Interviewer: The target is large ribosomal subunit protein uL29 from Candidatus Aminicenantes bacterium: MKAKEIRAMPQSEIESKISEFQDKLFKQRIQKSLGQTENPYKIKQTKKDIARLLTILAEKRSENGESEPNTKNTPTGKEK

The starting antibody Fv, with its heavy chain (HC) and light chain (LC) each numbered sequentially, is: VH: DVQLQESGPSLVKPSQTLSLTCSVTGDSITSGRWSWIRKFPGNRLEYMGYVHGDGSTYYNPSLKSRISITRDTSKNQYYLDLNSVTTEDTATYYCANTPRGYWGQGTLVTVSA VL: DIVLTQSPATLSVTPGNSVSLSCRASQSVSNLLHWYQQKSHESPRLLIKAATTLESGIPSRFSGSGSGTDFTLSINSVETEDFGMYFCQQLNSLLSTFGGGTKLEIK

Predicted complex (target, then binder):
Amino acid sequence: MKAKEIRAMPQSEIESKISEFQDKLFKQRIQKSLGQTENPYKIKQTKKDIARLLTILAEKRSENGESEPNTKNTPTGKEK
Amino acid sequence: DVQLQESGPSLVKPSQTLSLTCSVTGDSITSGRWSWIRKFPGNRLEYMGYVHGDGSTYYNPSLKSRISITRDTSKNQYYLDLNSVTTEDTATYYCANTPRGYWGQGTLVTVSA
Amino acid sequence: DIVLTQSPATLSVTPGNSVSLSCRASQSVSNLLHWYQQKSHESPRLLIKAATTLESGIPSRFSGSGSGTDFTLSINSVETEDFGMYFCQQLNSLLSTFGGGTKLEIK
Repeated sequence: MKAKEIRAMPQSEIESKISEFQDKLFKQRIQKSLGQTENPYKIKQTKKDIARLLTILAEKRSENGESEPNTKNTPTGKEK
Repeated sequence: DVQLQESGPSLVKPSQTLSLTCSVTGDSITSGRWSWIRKFPGNRLEYMGYVHGDGSTYYNPSLKSRISITRDTSKNQYYLDLNSVTTEDTATYYCANTPRGYWGQGTLVTVSA
Repeated sequence: DIVLTQSPATLSVTPGNSVSLSCRASQSVSNLLHWYQQKSHESPRLLIKAATTLESGIPSRFSGSGSGTDFTLSINSVETEDFGMYFCQQLNSLLSTFGGGTKLEIK
């Protein structure tokens, strides 16, 4: 997956994709251990996709923390 | 030609940490899935977790607060640490690579005061 | 957790006859199911990998079939060395699970 596509996704969708790809990696590794793999580079590609998803997820979590409201006005002690 | 061999104590006191070693010959632990599995009295098998050849780990959620699986690739060994044991942890412990069908001989560990 | 239910719990057979052992999963495990034989005081011996593939060195009288939730281990013309416990294991999830076993005994 390309980084641009991932950055367009909401955080919950990125988390879902990470889980999906971790399951995919798990099954690819079992198939390799069983001698049933057709393309040895599939595991490498899946690992790269997971790493990219995790990196962008971390960026979004940092941005969300930095984007929390921080009001610029000093509270006025008079509200009446 | 791949062999797995468990070693460690056969008797552990409650509240202590159970520590076992799996020595692997004939294959490198830097590839594949290297697991710990235990068999309770009564023949129930429980998958405890693994360390993968890339260093990643997985632990059975029922044990997650108590279990650690580590490795030393220079010795071609991987390890089980199970903290805070009770008599319910009495079992035969196996190291295994189950996708490939490799099992150690098993070692009985009794937890008793 | 994916529950594997093995039946029957015990199967009595006269040598020379054929038998089938069942393993049923609570949800699909695709073809990622192993069959093992375990005799007293021994470690499990892999017989069938990935539901249908006979492991190297295992006699051809053993065979496996099924996918998804229903799996069968068949032993054609049981021999005296075949008596013992048989287990299934699913490898479709991170938490692998085992069946409760079927004891194969002489009738």

Designer: All the structures, and the effects of every swap, are computed rather than measured.

Interviewer: The first trial is HC R100L, in CDR-H3. Suppose I claim it binds better than the start. Do you agree?

Designer: No, it is predicted to bind worse. The arginine only grazes target S33, yet with leucine no reliable pose emerges. So light a contact hardly explains the loss, and the start remains the working design.

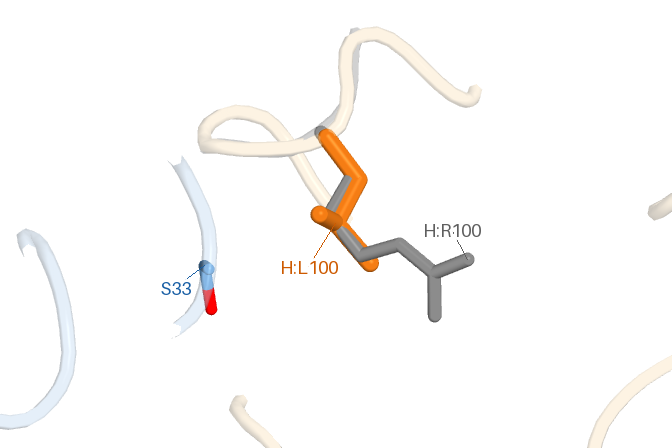
HC R100L is overlaid on the earlier pose near target S33, with the old side chain gray, the new one orange and target residues blue. Here and below, any dashes link polar atoms that lie close in one sampled model; the description keeps to bonds found in a majority of the models.

Interviewer: If HC R33I and HC D54W were the only differences, would binding stay the same?

Designer: Yes, roughly, in the prediction, so neither is kept. In CDR-H1, isoleucine rests against target F26 and I30, as arginine does. In CDR-H2, tryptophan gives up the aspartate's salt bridge to target R29 and finds no lasting contact, while HC Y50 gains packing against target F26. Gains and losses may cancel.

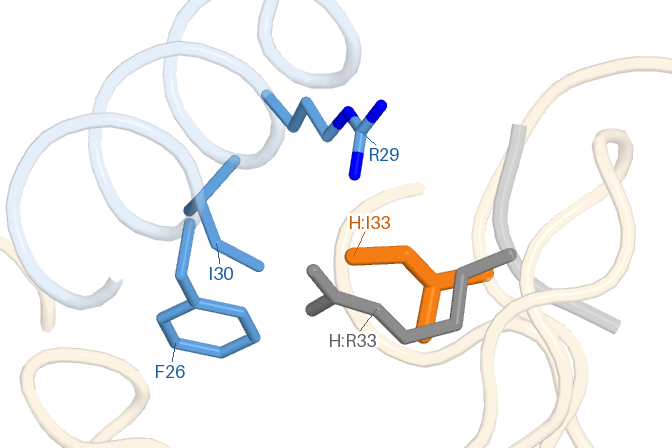
HC R33I is shown with target F26, R29 and I30.

Interviewer: After HC D54S, how does binding compare?

Designer: It is predicted to be weaker. Serine is polar but uncharged, so it cannot replace the salt bridge to target R29, and the pose becomes uncertain. That charge pair probably helps position the antibody.

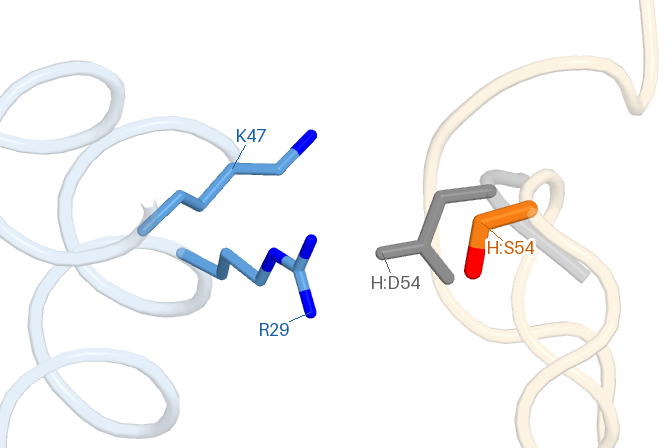
HC D54S is overlaid on the earlier pose beside target R29 and K47.

Interviewer: Would you agree that LC L91Y, in CDR-L3, makes a better binder?

Designer: I disagree; predicted binding falls. Leucine just brushes target F26 and I30, and tyrosine yields no dependable pose. The larger ring may crowd that spot, though I have no new contacts to confirm it.

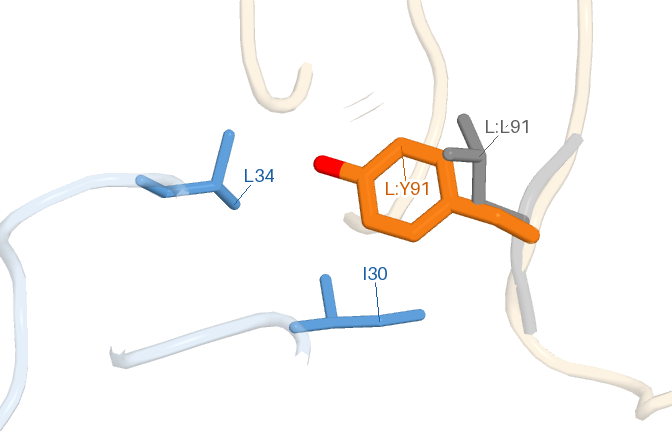
LC L91Y is overlaid on the earlier pose near target I30 and L34.

Interviewer: With HC R33P alone, would binding hold steady?

Designer: Yes, it is expected to be about equal, and the swap is dropped. Proline loses the packing against target F26 and I30 and only skims target S33. The contacts don't explain why that costs so little.

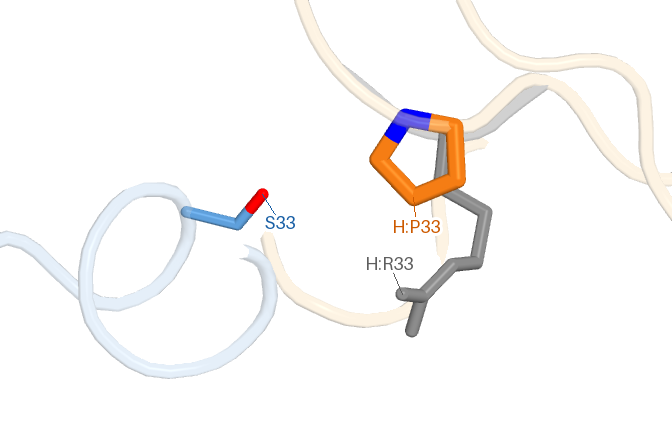
HC R33P is shown near target S33, with the old binder overlaid on the new pose.

Interviewer: How does the antibody fare after HC H52R, in CDR-H2?

Designer: Its predicted binding is worse. Histidine both lies against target R29 and hydrogen bonds to it, whereas arginine leaves no trustworthy pose. Placing a long, positive side chain beside another plausibly brings repulsion and crowding.

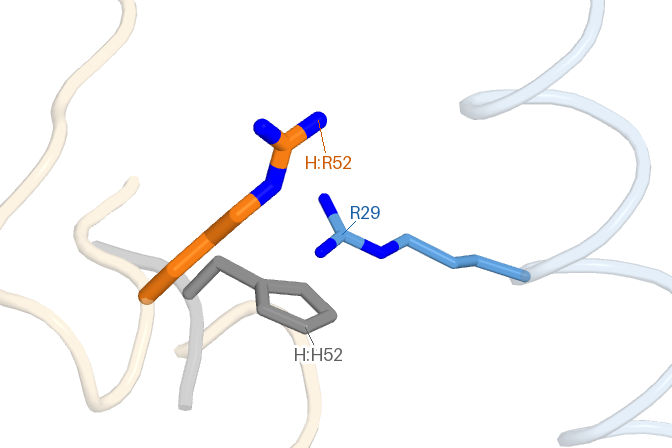
HC H52R is overlaid on the earlier pose beside target R29.

Interviewer: Say I claim that HC R33Y with HC P99L improves binding. Agree or disagree?

Designer: Disagree; the prediction is about equal, so we keep neither. Tyrosine packs against target F26 and R29 and hydrogen bonds to R29, but lacks arginine's packing with I30. In CDR-H3, leucine trades proline's faint contacts with target S33 and L34 for packing against I30. Their separate effects are unknown.

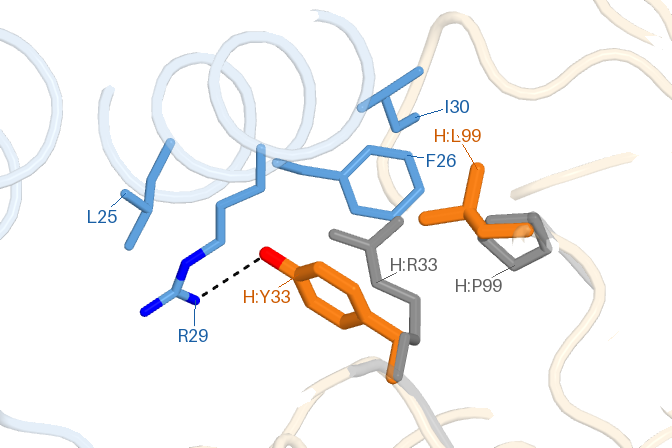
HC R33Y and HC P99L are shown with target L25, F26, R29 and I30, with the old binder overlaid on the new pose.

Interviewer: If HC D54W were the only difference, would binding be unchanged?

Designer: No, it is predicted to decrease. The aspartate that pairs with target R29 is gone, and no convincing pose remains. Since this swap is tolerated alongside HC R33I, the isoleucine seems to compensate there.

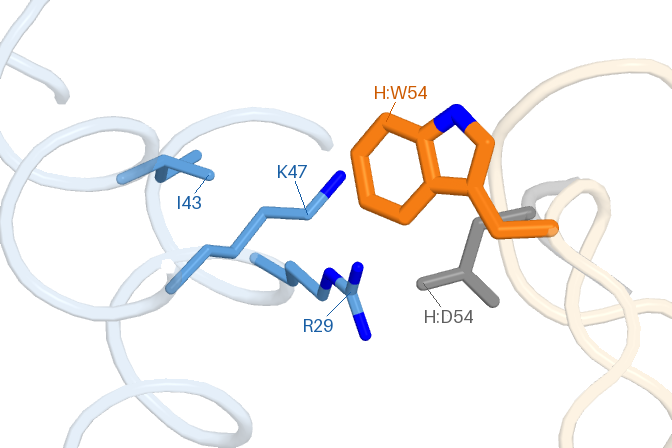
HC D54W is overlaid on the earlier pose near target R29, I43 and K47.

Interviewer: Following HC R33F, how does it compare with the working design?

Designer: It is predicted to bind far better and becomes the working design. Phenylalanine keeps the packing against target F26 and I30 and adds R29. The pose shifts, and HC H52 loses its hydrogen bond to target R29. An uncharged ring likely suits this patch because it can cover the hydrophobic pair and lie along the arginine. Tyrosine shows no such gain, but it comes with HC P99L and misses target I30.

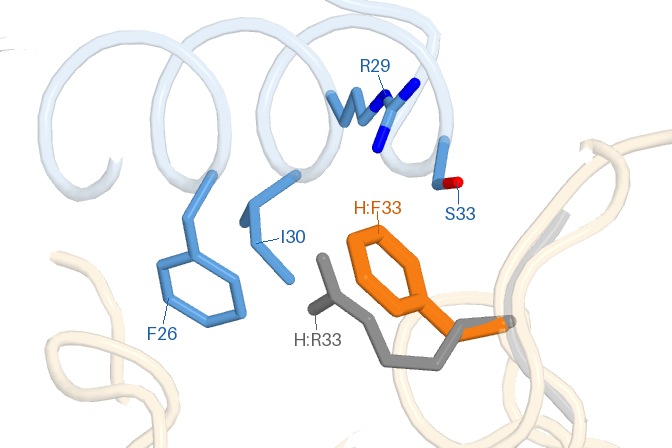
HC R33F is shown with target F26, R29, I30 and S33, with the old binder overlaid on the new pose.

Interviewer: My next claim is that HC G55S plus HC P99T binds better. Do you agree?

Designer: No, the pair is predicted to bind worse. In CDR-H2, serine brushes target T76 and G77 as glycine does, and also E79. Threonine sits against target S33 just like proline. These similar contacts don't account for the decline, and I can't assign it to either swap.

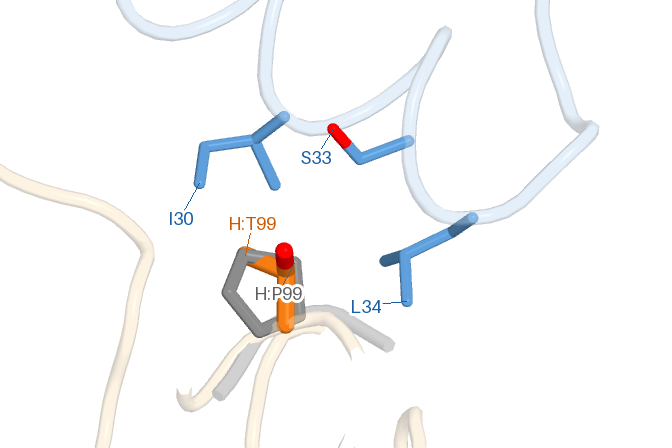
HC P99T is shown with target I30, S33 and L34.

Interviewer: Would binding remain the same with just HC R100K?

Designer: Yes, approximately, as modelled, so arginine stays. Lysine sits more firmly against target S33, and HC S56 gains a hydrogen bond to the backbone of target P75. Given the earlier loss with leucine, a long, positive side chain may matter here, although that trial uses a different background.

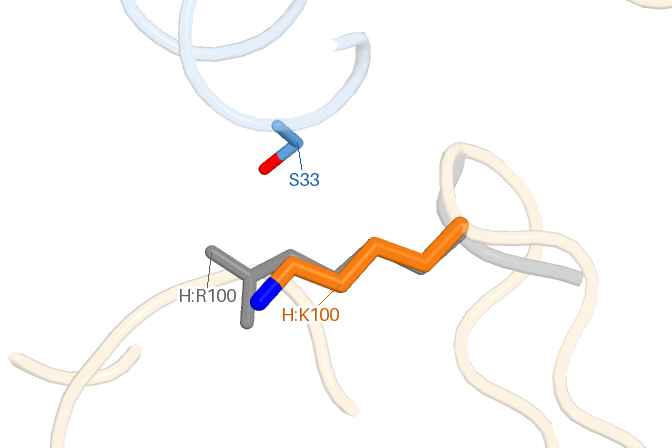
HC R100K is shown beside target S33.

Interviewer: Where does binding stand after HC P99D together with LC L95P?

Designer: It is predicted to improve, and both swaps enter the working design. Aspartate only grazes target I30 and S33, whereas the old proline packs against S33. LC 95, in CDR-L3, has no stable target contact before or after. The pose shifts, though: the HC T57 backbone hydrogen bonds to target Q22, HC Y58 settles against Q22, and LC L32 moves from target I30 to K27. The benefit may come from reshaped loops, but neither swap can take the credit alone.

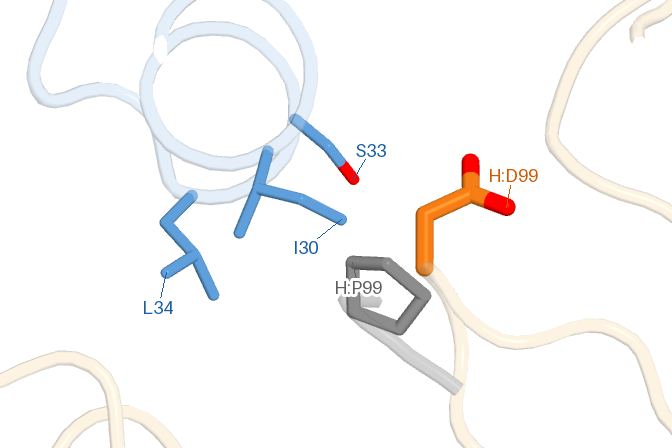
HC P99D is shown with target I30, S33 and L34.

Interviewer: Agree or disagree: HC S56D, in CDR-H2, gives a better binder?

Designer: Disagree; computed binding is about level, so serine stays. Aspartate turns a glancing contact with target R29 into a salt bridge. HC D99 also gains packing and a hydrogen bond with target S33, and LC L91 meets target F26. Perhaps another acid adds little when HC D54 is already there to pair with that arginine.

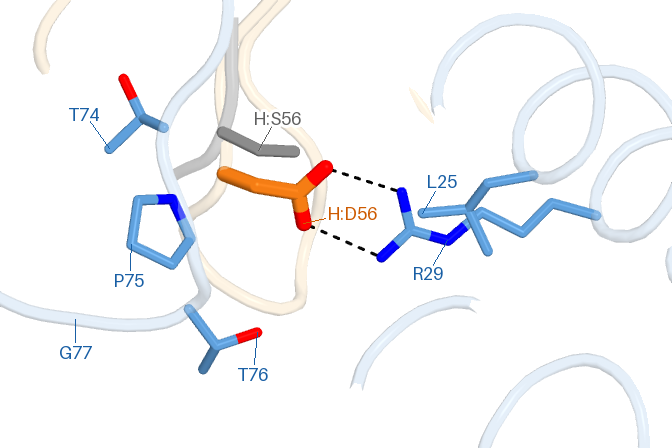
HC S56D is shown with target L25, R29 and T74 through G77.

Interviewer: If only HC Y59D and LC L91P changed, would binding be preserved?

Designer: No, it is expected to fall. HC 59, in CDR-H2, makes no lasting target contact either way, and proline packs against target I30 as leucine does. The pose shifts, with HC D99 gaining packing against target I30 and a hydrogen bond to S33. The contacts explain neither the loss nor which swap causes it.

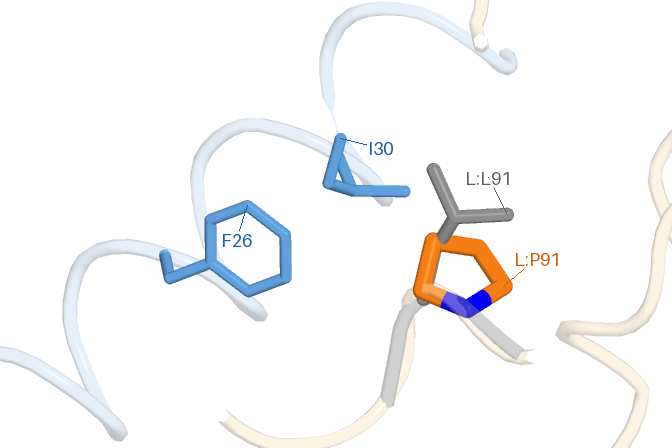
LC L91P is shown with target F26 and I30.

Interviewer: How does binding compare following HC F33D?

Designer: It is worse in the prediction. Aspartate forms a salt bridge with target R29 but gives up the ring's packing across F26, R29 and I30. HC T57 and Y58 also let go of target Q22. HC D99 gains contact with target S33, and LC L94 with target D23, but these and the charge pair apparently cannot replace the lost packing.

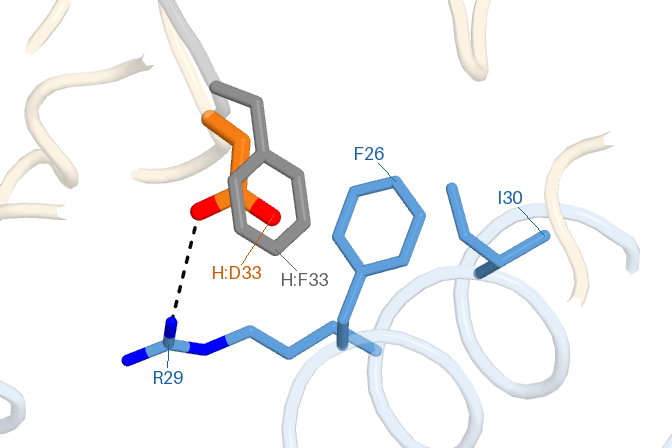
HC F33D is shown with target F26, R29 and I30.

Interviewer: Suppose I claim HC Y58G, in CDR-H2, strengthens binding. Do you agree?

Designer: No, predicted binding weakens. Glycine makes a backbone hydrogen bond to target N73 but has no ring to lay against Q22. HC T57 and LC L94 lose their hold on target Q22 too, and LC A50 leaves target L34. New hydrogen bonds, from HC S56 to target R29 and HC D99 to target S33, don't make up for it. The tyrosine probably steadies this edge of the interface.

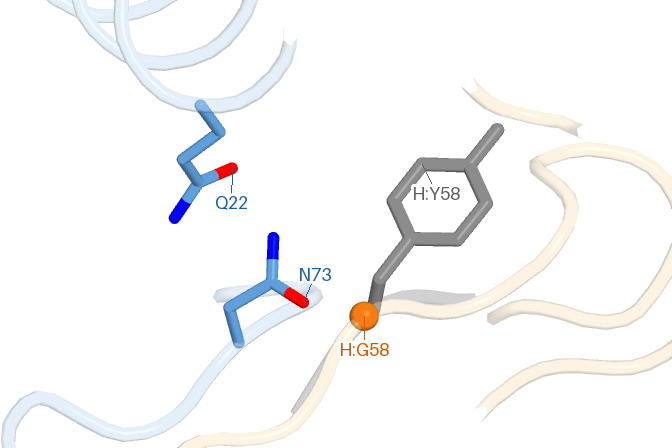
HC Y58G is shown with target Q22 and N73.

Interviewer: Would binding stay the same if HC F33K were the sole difference?

Designer: No, it is predicted to drop sharply. Lysine keeps the packing with target F26 but loses R29 and I30. HC D99 and LC L32 pick up target I30, while HC T57 and Y58 lose target Q22. Lysine fares worse than aspartate, plausibly because it both removes the ring and brings positive charge near target R29.

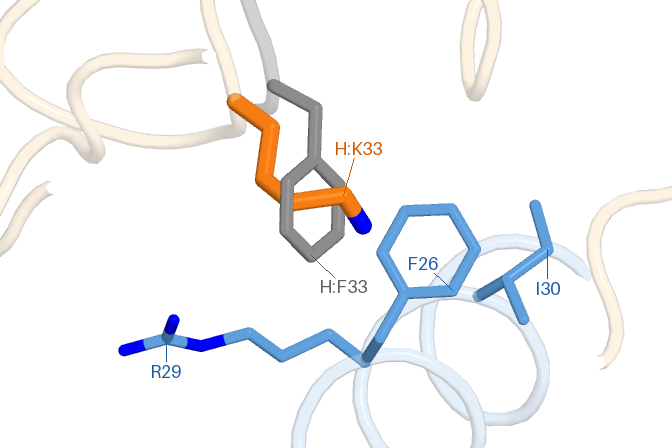
HC F33K is shown with target F26, R29 and I30.

Interviewer: And after HC Y59H, how does it compare?

Designer: Predicted binding is comparable, so tyrosine stays. Neither ring makes a persistent contact with the target, which fits the lack of change.

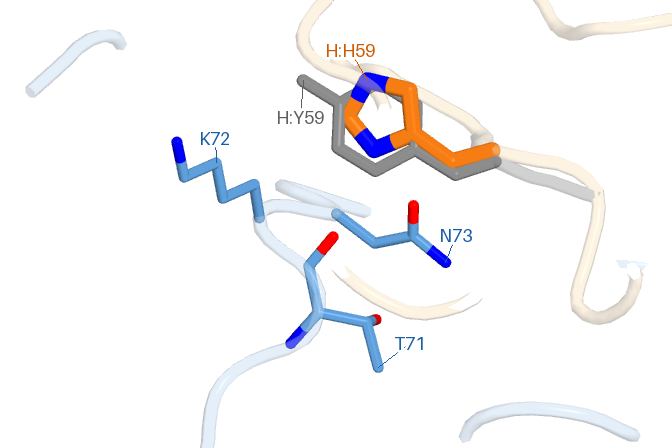
HC Y59H is shown near target T71, K72 and N73.

Interviewer: Which design comes out best overall?

Designer: The one carrying HC R33F, HC P99D and LC L95P. It has a confidently modelled interface and is predicted to bind far better than the start.

Its sequence is: VH: DVQLQESGPSLVKPSQTLSLTCSVTGDSITSGFWSWIRKFPGNRLEYMGYVHGDGSTYYNPSLKSRISITRDTSKNQYYLDLNSVTTEDTATYYCANTDRGYWGQGTLVTVSA VL: DIVLTQSPATLSVTPGNSVSLSCRASQSVSNLLHWYQQKSHESPRLLIKAATTLESGIPSRFSGSGSGTDFTLSINSVETEDFGMYFCQQLNSLPSTFGGGTKLEIK

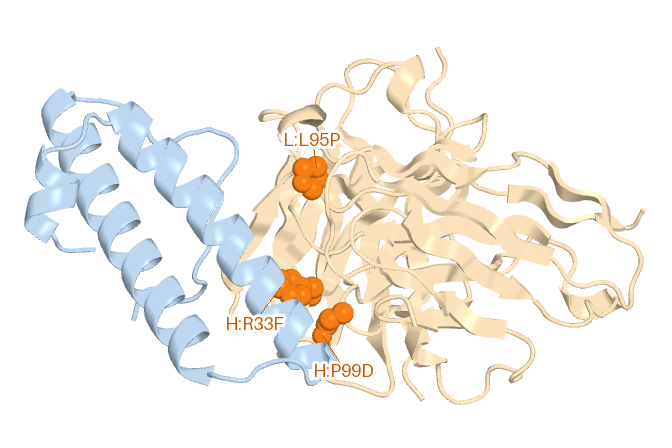
The whole final complex is shown with the target pale blue, the binder pale orange and the side chains that differ from the start as orange spheres.

Interviewer: What does this target want from a binder?

Designer: The predictions favor an uncharged aromatic ring on the helical patch formed by target F26, R29 and I30, supplied by phenylalanine at HC 33. Around it, HC Y50 meets target F26, HC H52 lies against target R29, and the acidic HC D54 pairs with target R29 and K47.

They also favor tyrosine at HC 58 against target Q22, beside HC T57, which hydrogen bonds to target Q22, K72 and T74. The light chain supplies mostly nonpolar contacts along the helix: LC L91 on target I30, LC L94 on target Q22 and F26, LC L32 on target K27 and Q31, and LC K49 and A50 on target L34. LC N92 adds a hydrogen bond to target K27. HC D99 and LC P95 are supported only as a pair.

The predictions argue against charge in place of HC F33, arginine at HC 52, leucine at HC 100, tyrosine at LC 91, and simply removing the HC 54 acid or the HC 58 ring. Extra salt bridges and hydrogen bonds bring no dependable gain, so they are a poor trade for well-placed packing.